# An antibody Fv against an Ilumatobacter SRPBCC protein

A tryptophan on one of the target's strands marks this binding site, between a helix rich in aromatic residues and a loop carrying acidic ones. The target was an SRPBCC domain-containing protein from Ilumatobacter sp., possibly a single domain of it, and the binder was an antibody Fv. Every structure and outcome here was computed, and none was measured.

Target sequence: MSAAGRAVSPVDVTTVVELTVEIDAPPAAVYDLWTTADGLCAWWGVAASVDVRVGGSIEVDIDGEHVMIGEFLELDPPHRLAMTFGWRDGELPPGASTVEVTFDPRAGGGTTVTLRHAGLPVDFVDSHVRGWAHFLGEPFHRAGSA

Starting Fv: VH: QVQLVQSGAEVKKPGSSVKVSCKASGGSINNFAISWVRQAPGQGLEWMGWIIPLYGVTNYAQKFQGRVIITADESSNTAYMELNSLKSEDTAVYYCAKRNIGKPETEEEEEERYRGIWGQGTMVTVSS VL: DIVLTQTPLSLPVSLGDQASISCRSSQSLGDYFGFSEFHWYLQKPGQSPKLLIYKVSNRLSGVPDRFSGSGSGTDFTLKISRVEAEDLGVYFCSQIGLGFLTTFGAGTKLELK

Predicted starting complex, target first:
């Protein structure tokens, strides 16, 4: 796990959270965990809605109260996606940051997933490192094993 | 106005199970997250778990994993908490409590989300 | 698991006294995508707990302005500027944290000397 960030920086590229996890499932199956409502609900939310096209929306209700709202910027299945990221309510609004995810096959089987979350204000970096580490931990591994 | 009415007091033997009901009126349980909290006599509050009936998702406190089952029945507008393999230390008042889900549109709705409504409590006594 | 430690466990007062109750969390409350919540409840004898302060410092309508909450990170405080008879009871701090796990402090009994 790694993170990059700086206090009191301009809005942009110097504040990046990066996490890498390894999943025992092929890239296409792991990609589907990010691009289907059932897949997102297997590890991340209690409800989700996705329109899987560039410019389409992705919405994930984490808990019945906190909803992530994004828009797909790039889709290259099963290798890569990128989306805007924000919370429906709160100080990190939709469109304020971006998430990119790559899905690289591993020798011997499985997938290396790398997430980069850019555009986070410095005060939100730690909470988002912890949030991603939680969900991309046991919940994501469990969902990849199904 | 939303109310939560719980089933009546129960006396149980060690090793048995209890199932407490929590019936909502004045609103659909699909609009709520329902928590179960217990309080042993003279003791503090202990959170047991949570259900979001609309999505069918539950989360249990680690202490109760494997012993507690929380369910909801939309047709009867009722949530249930079942606790298995009862011991004397499970003697407590059991509360259900609701919290609204969904985005509040006004400050009053936001306060109501956090204010919550608690049931009247159900005394469960476990004795041999 | 998060543990909330309240001090003191018993707080004897005279009416009109200022009272202060502390709650310390074993983990920072602001770090789970920013969703962690911290609340204060009052339970009077024979009653269900009632919320007083939500999200650290927000007083519910109908709660007297002599109640105030403050804190951040791991340390939180509830203050009562002038204790009245209706304020007596047990105060609980509460946190909703990672995975929506809810934790309560052990309680502080506010009672007459």
């Amino acid at each position: 796990m790694s993170a990059a960030g700086r206090a009191v920086s301009p809005v942009d590229v110097t504040t990046v959270v990066e996490l890498t996890v390894e999943i025992d499932a092929p890239p296409a199956a792991v990609y589907d965990l990010w691009t289907t409502a059932d897949g997102l609900c297997a590890w991340w939310g209690v409800a989700a809605s996705v329109d899987v096209r560039v410019g389409g929306s992705i919405e994930v209700d984490i808990d019945g109260e906190h909803v992530m709202i994004g828009e797909f910027l790039e889709l290259d299945p099963p290798h890569r996606l990128a989306m805007t990221f924000g919370w429906r309510d709160g100080e990190l609004p939709p469109g304020a940051s971006t998430v990119e995810v790559t899905f690289d096959p591993r020798a011997g089987g499985g997938t290396t997933v790398t997430l980069r979350h850019a555009g986070l204000p410095v005060d939100f970096v730690d909470s988002h490192v912890r949030g991603w580490a939680h969900f991309l931990g046991e919940p994501f591994h469990r969902a990849g094993s199904a | 106005q939303v109310q939560l009415v719980q089933s009546g007091a129960e006396v149980k033997k060690p090793g048995s199970s209890v199932k407490v009901s929590c019936k909502a009126s004045g609103g659909s349980i699909n609009n709520f997250a329902i928590s179960w909290v217990r309080q042993a006599p003279g003791q503090g509050l202990e959170w047991m778990g949570w259900i979001i009936p609309l999505y069918g998702v539950t989360n249990y406190a680690q202490k109760f994993q494997g012993r507690v089952i929380i369910t909801a029945d939309e047709s009867s507008n009722t949530a249930y908490m079942e606790l298995n393999s009862l011991k004397s230390e499970d003697t407590a008042v059991y509360y259900c409590a609701k919290r609204n889900i969904g985005k509040p549109e006004t400050e009053e709705e936001e306060e109501e989300r956090y204010r919550g409504i608690w049931g009247q409590g159900t005394m469960v006594t476990v004795s041999s | 698991d998060i543990v909330l430690t309240q001090t003191p466990l018993s707080l004897p007062v005279s009416l009109g006294d200022q009272a202060s109750i502390s709650c310390r969390s074993s983990q920072s409350l602001g770090d789970y995508f920013g969703f962690s919540e911290f609340h204060w409840y009052l339970q009077k004898p024979g009653q269900s707990p009632k919320l007083l302060i939500y999200k650290v410092s927000n007083r519910l309508s109908g709660v007297p302005d002599r109640f105030s909450g403050s804190g951040s990170g791991t340390d939180f405080t509830l203050k009562i500027s002038r204790v009245e008879a209706e304020d007596l009871g047990v105060y609980f701090c509460s946190q909703i944290g990672l995975g929506f796990l809810t934790t309560f402090g052990a309680g502080t009994k506010l009672e007459l000397k």

Binder residues carry H: for the heavy chain or L: for the light chain, while target residues have no prefix. Numbering runs sequentially along each chain and follows no antibody scheme.

In the starting model, L:F33 and L:F35 of CDR-L1 both lay against that tryptophan, W87. The heavy chain's H:R99 and H:R113 formed salt bridges with E65, and H:Y55 covered V46 and A47. Each round altered the best design so far, called the parent, and was compared with it.

## CDR-L1 along the helix and W87

Round 1 made the replacement L:G30N, and predicted binding was reduced. The glycine had only grazed S127, and with asparagine the Fv could not be placed confidently. Glycine allows backbone shapes that other residues resist, so the loop may have depended on that freedom.

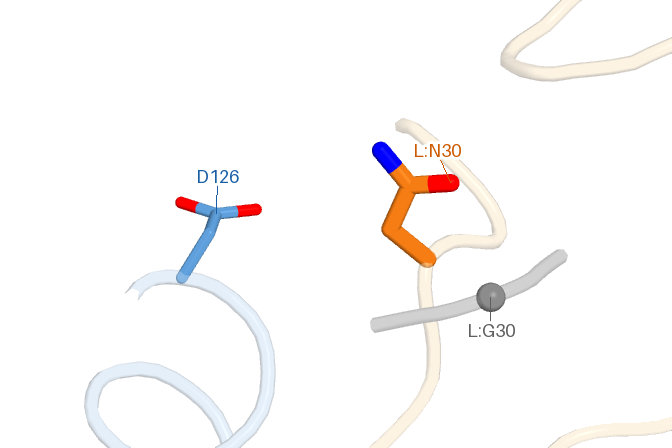
L:G30N near D126, with the old side chain in gray, the new one in orange and target residues in blue. Throughout, dashed lines are the polar contacts of just the one model drawn; only those that persist from model to model count as bonds in the text.

L:Y32L, in round 2, gave a better predicted binder and became the parent. Tyrosine had rested on H134 alone, whereas leucine also reached R130 and G131. A glycine leaves a shallow hollow on a helix, which a compact, branched side chain plausibly fits better than a ring. Elsewhere, L:F35 gained contact with G90, and the L:G99 backbone hydrogen-bonded to D63.

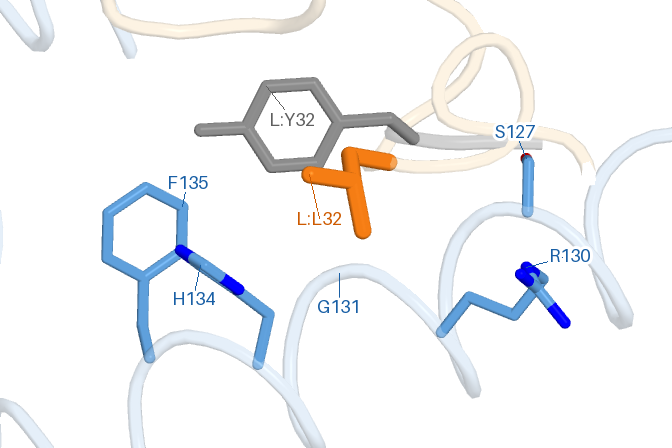
L:Y32L beside R130, G131 and H134.

Round 3 tried L:L32N, which was predicted to destabilize the complex. Asparagine is close to leucine in size but polar, and it kept only a faint touch on G131. The gains at G90 and D63 vanished too, as did the contact of L:L98 with H66. This patch seemed to call for a nonpolar surface.

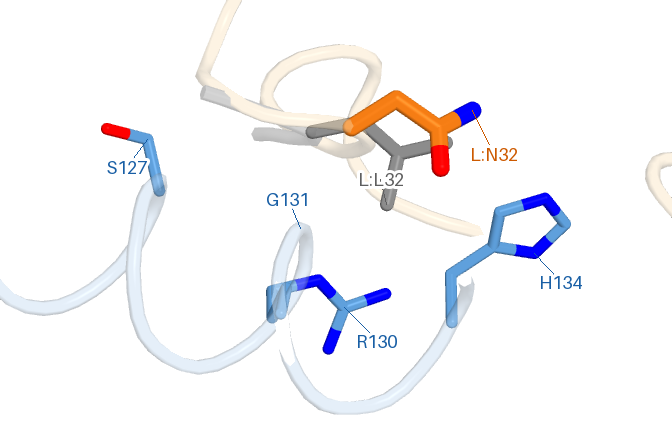
L:L32N with S127, R130, G131 and H134.

With L:F35D in round 4, predicted binding was sharply reduced. Phenylalanine had lain against H66, W87 and G90, and the aspartate variant had no reliable pose. A short, charged group would probably cover those rings poorly and be costly to pull out of water.

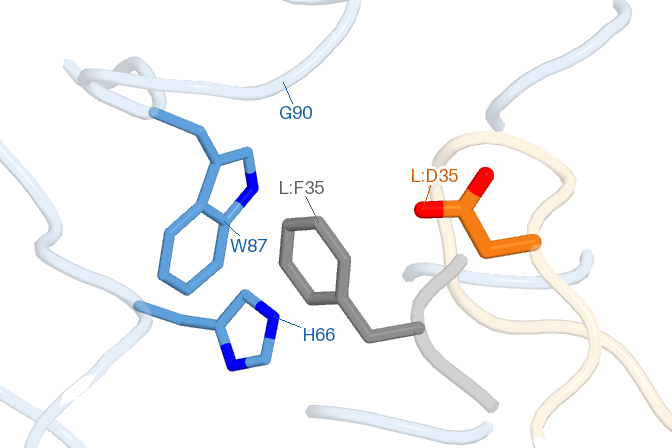
L:F35D laid onto the parent's pose, beside H66, W87 and G90.

The charge reversal L:D31K, in round 5, produced a much poorer predicted binder. Aspartate had sat against R130, its salt-bridge partner in the starting model. Lysine gave no dependable placement, though repulsion from the arginine is a reasonable guess at the cause.

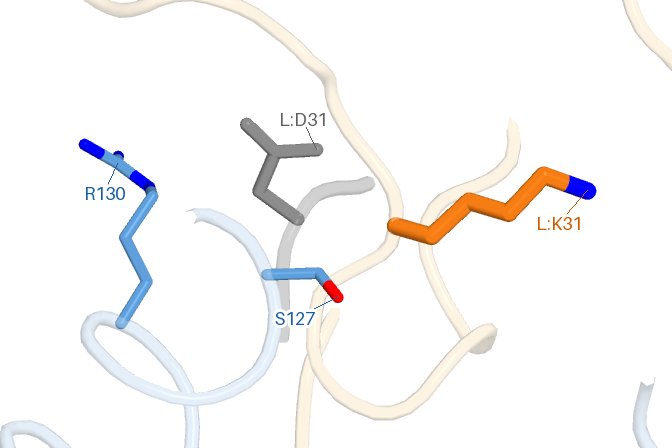
L:D31K superimposed on the parent's pose, near S127 and R130.

Round 6 brought L:L32I and left predicted binding essentially unchanged. Isoleucine kept R130 and H134 but missed G131. Nearby, L:F35 traded G90 for I62 and L:L98 traded H66 for H134, while H:K103 lost its salt bridge to D89. Either aliphatic isomer apparently suited the helix, and leucine stayed in the parent.

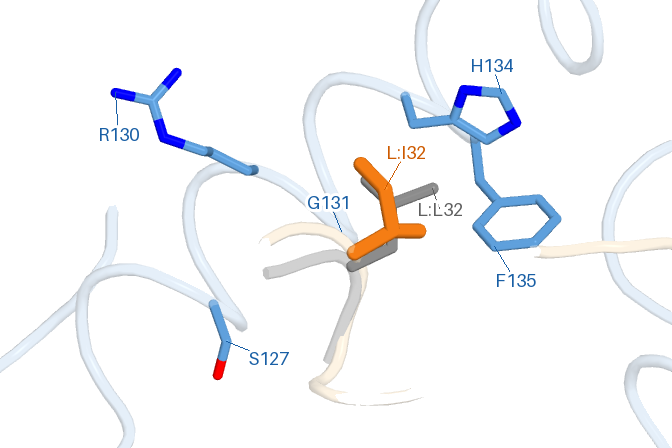
L:L32I alongside R130, G131 and H134.

In round 7, L:F35L was predicted to destabilize the complex severely. The phenylalanine's contacts with H66, W87 and G90 gave way to an uncertain pose. Since leucine is also hydrophobic, the reach or flat shape of the original side chain probably mattered too.

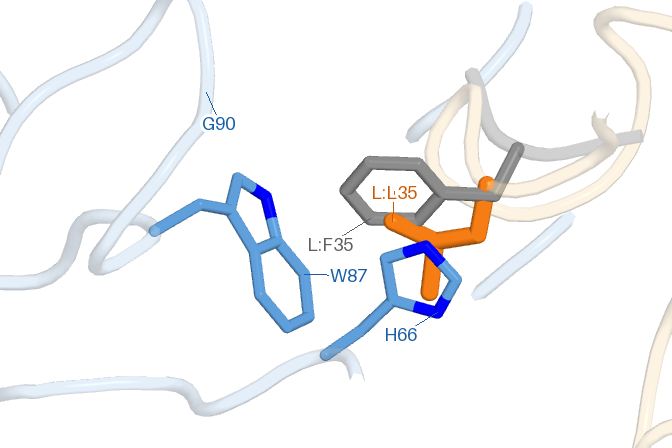
L:F35L with H66, W87 and G90.

## Where CDR-L1 and CDR-L3 meet

Round 8 paired L:F35Q with L:G99E, and the result was a poorer predicted binder. Glutamine held on to H66 and W87 but not G90. Glutamate kept the backbone hydrogen bond to D63 and brought its own side chain against that acid. New contacts formed between H:I52 and D63, L:G30 and R130, and L:F100 and E65. Either the lost ring or the neighboring negative charges could have outweighed them.

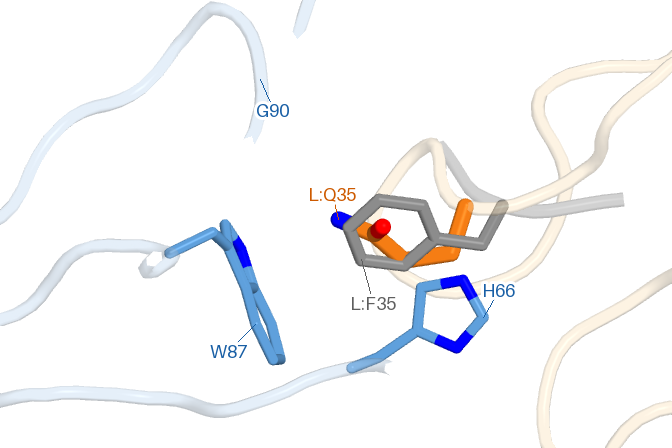
L:F35Q next to H66, W87 and G90.

Predicted binding was improved by L:G99L in round 9, and this design became the parent. The backbone bond to D63 survived, and the new side chain reached H134 and F135. Leucine likely helped by covering ring surfaces that glycine could not. L:F100 also picked up E65, while L:F35 let go of G90.

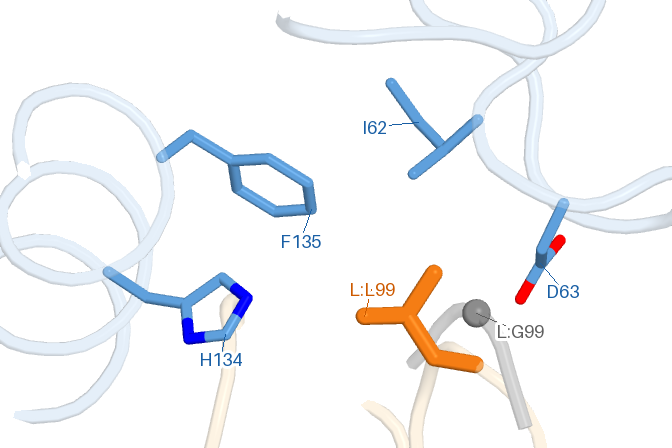
L:G99L among I62, D63, H134 and F135.

Round 10 tested L:L32H, which gave a far poorer predicted binder. Leucine's fit against R130, G131 and H134 was lost, with no convincing pose in its place. Histidine is both rigid and polar, combining features of the tyrosine and asparagine that had also trailed leucine here.

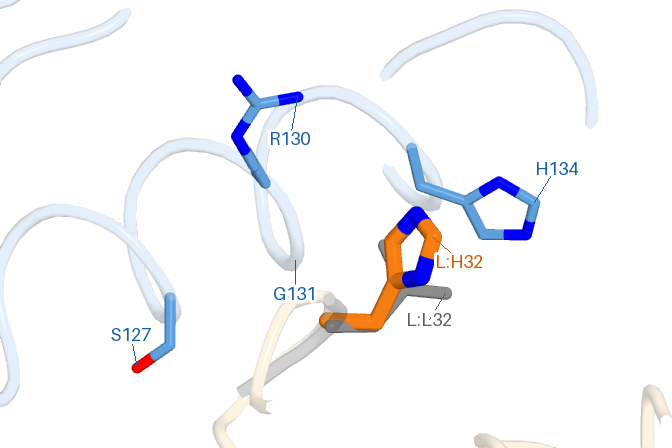
L:L32H near R130, G131 and H134.

H:Y55F and L:F35Y came together in round 11 and reduced predicted binding. One removed a hydroxyl and the other added one, yet H:F55 still touched V46, and L:Y35 still met H66 and W87. The contacts did not explain the decline, and neither replacement could be singled out.

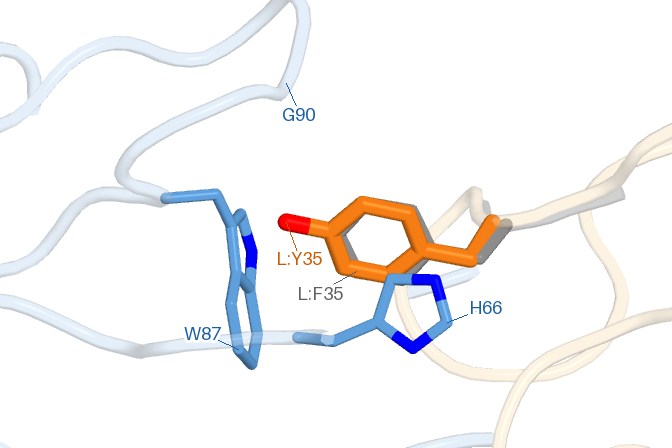
L:F35Y with H66, W87 and G90.

## The CDR3 loops around I62 to H66

In round 12, H:R99Y was predicted to destabilize the complex. Arginine had paired with E65, while tyrosine made no lasting contact with the target, and L:F100 slipped off E65 as well. The positive charge may have been especially useful because the binder's own acidic L:E37 had been close to that glutamate in the starting model.

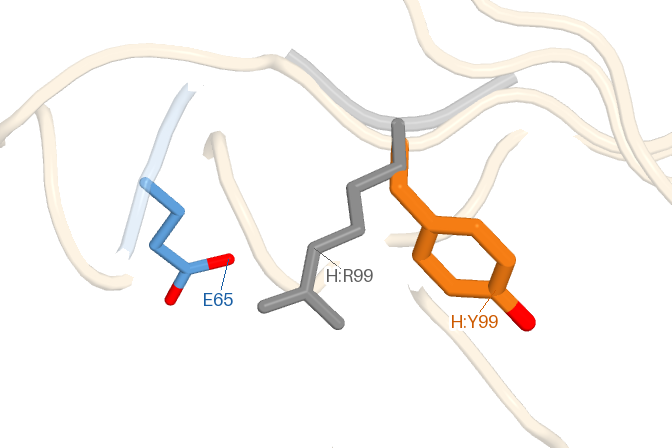
H:R99Y beside E65.

Round 13 introduced L:L98F, and predicted binding fell steeply. Phenylalanine touched I62, H66 and F135 just as leucine had, and H:Y55 even regained A47. Crowding by the larger ring is possible, but the contacts themselves offered no explanation.

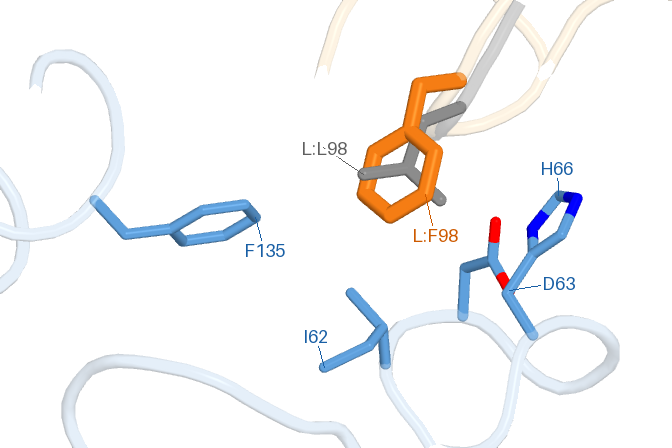
L:L98F among I62, D63, H66 and F135.

The pairing of H:P104V and L:F100G in round 14 was predicted to stabilize the complex, and both entered the parent. Neither proline nor valine at H:104 had steady contact with the target. L:F100 had leaned on E65, whereas glycine merely brushed D63. Meanwhile H:W50 settled against D63, H:R99 against E65 and H:Y55 against A47, although H:K103 lost its salt bridge to D89. Removing the ring may have let the heavy chain approach, or removing the proline may have relaxed CDR-H3. Neither was tested alone.

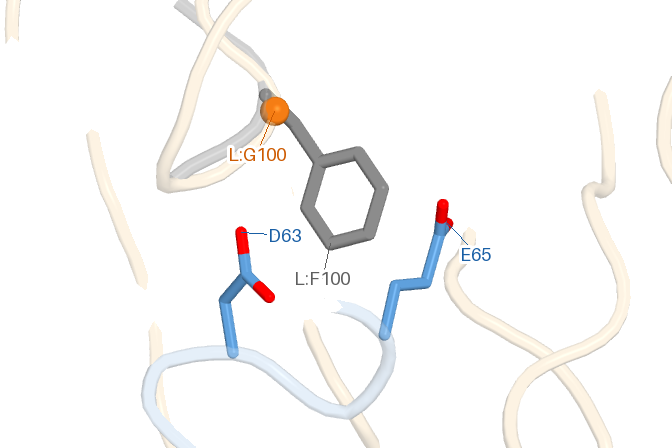
L:F100G near D63 and E65.

## Across the site, from V46 to the helix

Round 15 combined H:Y55M with L:L98T, making a much poorer predicted binder. Methionine kept V46 but exchanged A47 for C41. The smaller, more polar threonine kept I62 and H66 but lost D63 and F135. In CDR-H3, H:Y114 gained a hydrogen bond to E65, but the backbone bond from H:G102 to G64 disappeared, along with the packing of H:R99 on E65 and H:K103 on R88. Both replacements may have contributed.

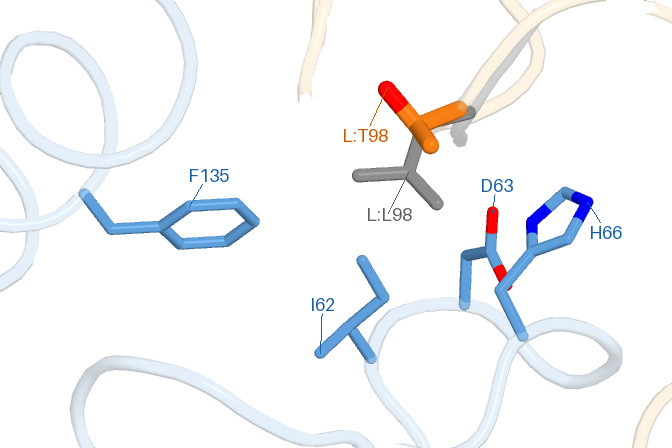
L:L98T with I62, D63, H66 and F135.

Predicted binding was greatly reduced in round 16 by L:F33M together with L:L99Y. Methionine retained the phenylalanine's neighbors, W87, H128, G131, W132 and F135, and its backbone bond to S127. Tyrosine kept the backbone bond to D63 but left H134 and F135 to lie against that aspartate. H:R113 moved from E65 to D89, close to the like-charged R88. H:Y55 gained a hydrogen bond to D61, while H:I52 lost D63 and H:G102 lost G64. The disturbance was broad and could not be assigned to one replacement.

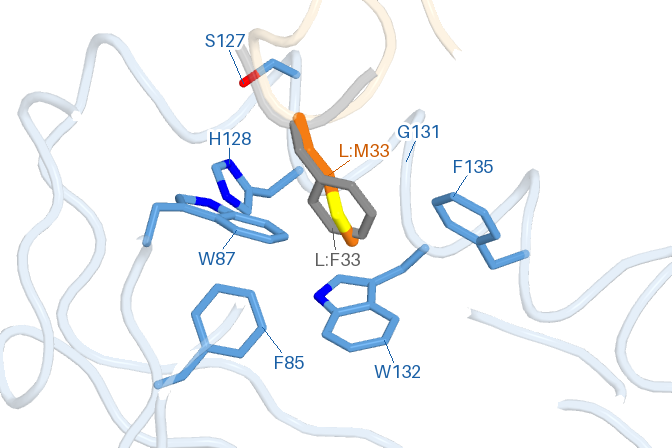
L:F33M amid W87, H128, G131, W132 and F135.

L:G30E, in round 17, yielded a poorer predicted binder. In the parent, the glycine backbone hydrogen-bonded to R130. Glutamate hardly reached that arginine despite its opposite charge, and L:L29 came away from D123. As with asparagine, adding a side chain may have distorted the loop.

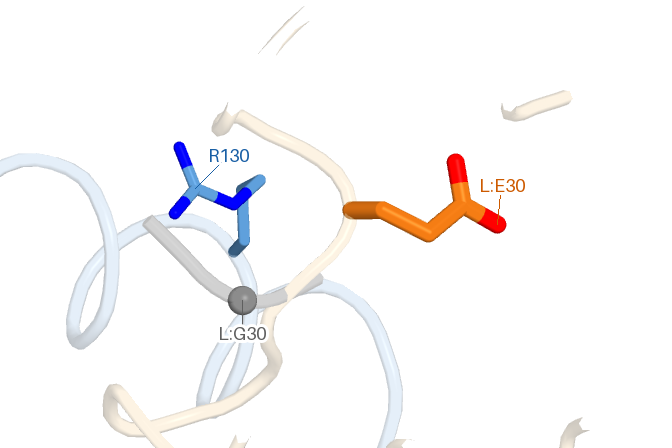
L:G30E near R130, with the parent laid onto the new pose.

## The whole complex

The best design was the one from round 14, carrying L:Y32L, L:G99L, L:F100G and H:P104V. It was a far better predicted binder than the starting Fv, and its interface was modelled with confidence.

Final Fv: VH: QVQLVQSGAEVKKPGSSVKVSCKASGGSINNFAISWVRQAPGQGLEWMGWIIPLYGVTNYAQKFQGRVIITADESSNTAYMELNSLKSEDTAVYYCAKRNIGKVETEEEEEERYRGIWGQGTMVTVSS VL: DIVLTQTPLSLPVSLGDQASISCRSSQSLGDLFGFSEFHWYLQKPGQSPKLLIYKVSNRLSGVPDRFSGSGSGTDFTLKISRVEAEDLGVYFCSQIGLLGLTTFGAGTKLELK

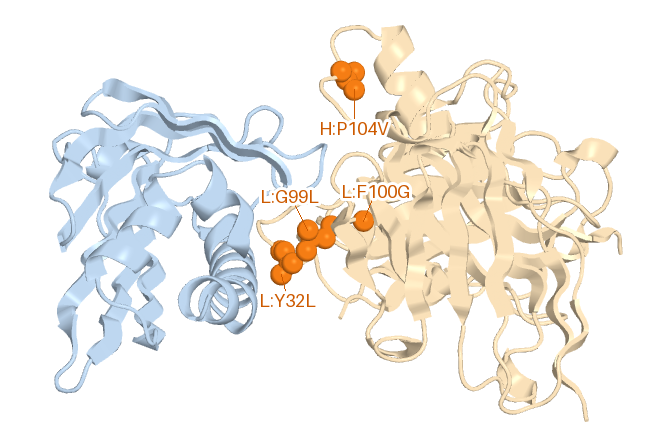
The final complex, with the target in pale blue, the binder in pale orange and side chains that differ from the start as orange spheres.

## What this target wants from a binder

The predictions favor nonpolar side chains of the right shape against the helix and W87. That means leucine or isoleucine at L:32 by R130 and H134, leucine at L:99 over H134 and F135, and leucine at L:98 between I62, H66 and F135. Phenylalanine is favored at L:35 against H66 and W87. L:F33 occupies the aromatic pocket formed by W87, H128, W132 and F135, though it was never replaced alone.

Around that core, the models favor complementary charges: aspartate at L:31 for R130, and arginine at H:99 for E65, accompanied by H:R113. Glycine is preferred at L:30, and tyrosine at H:55 continues to cover V46 and A47. The support for glycine at L:100 and valine at H:104 applies only to the pair.

The predictions argue against rings or polar groups at L:32, aspartate or leucine at L:35, a positive charge at L:31, phenylalanine at L:98, side chains at L:30 and loss of the charge at H:99. Keeping the same neighbors was no guarantee, since several variants did so and were still poorer predicted binders.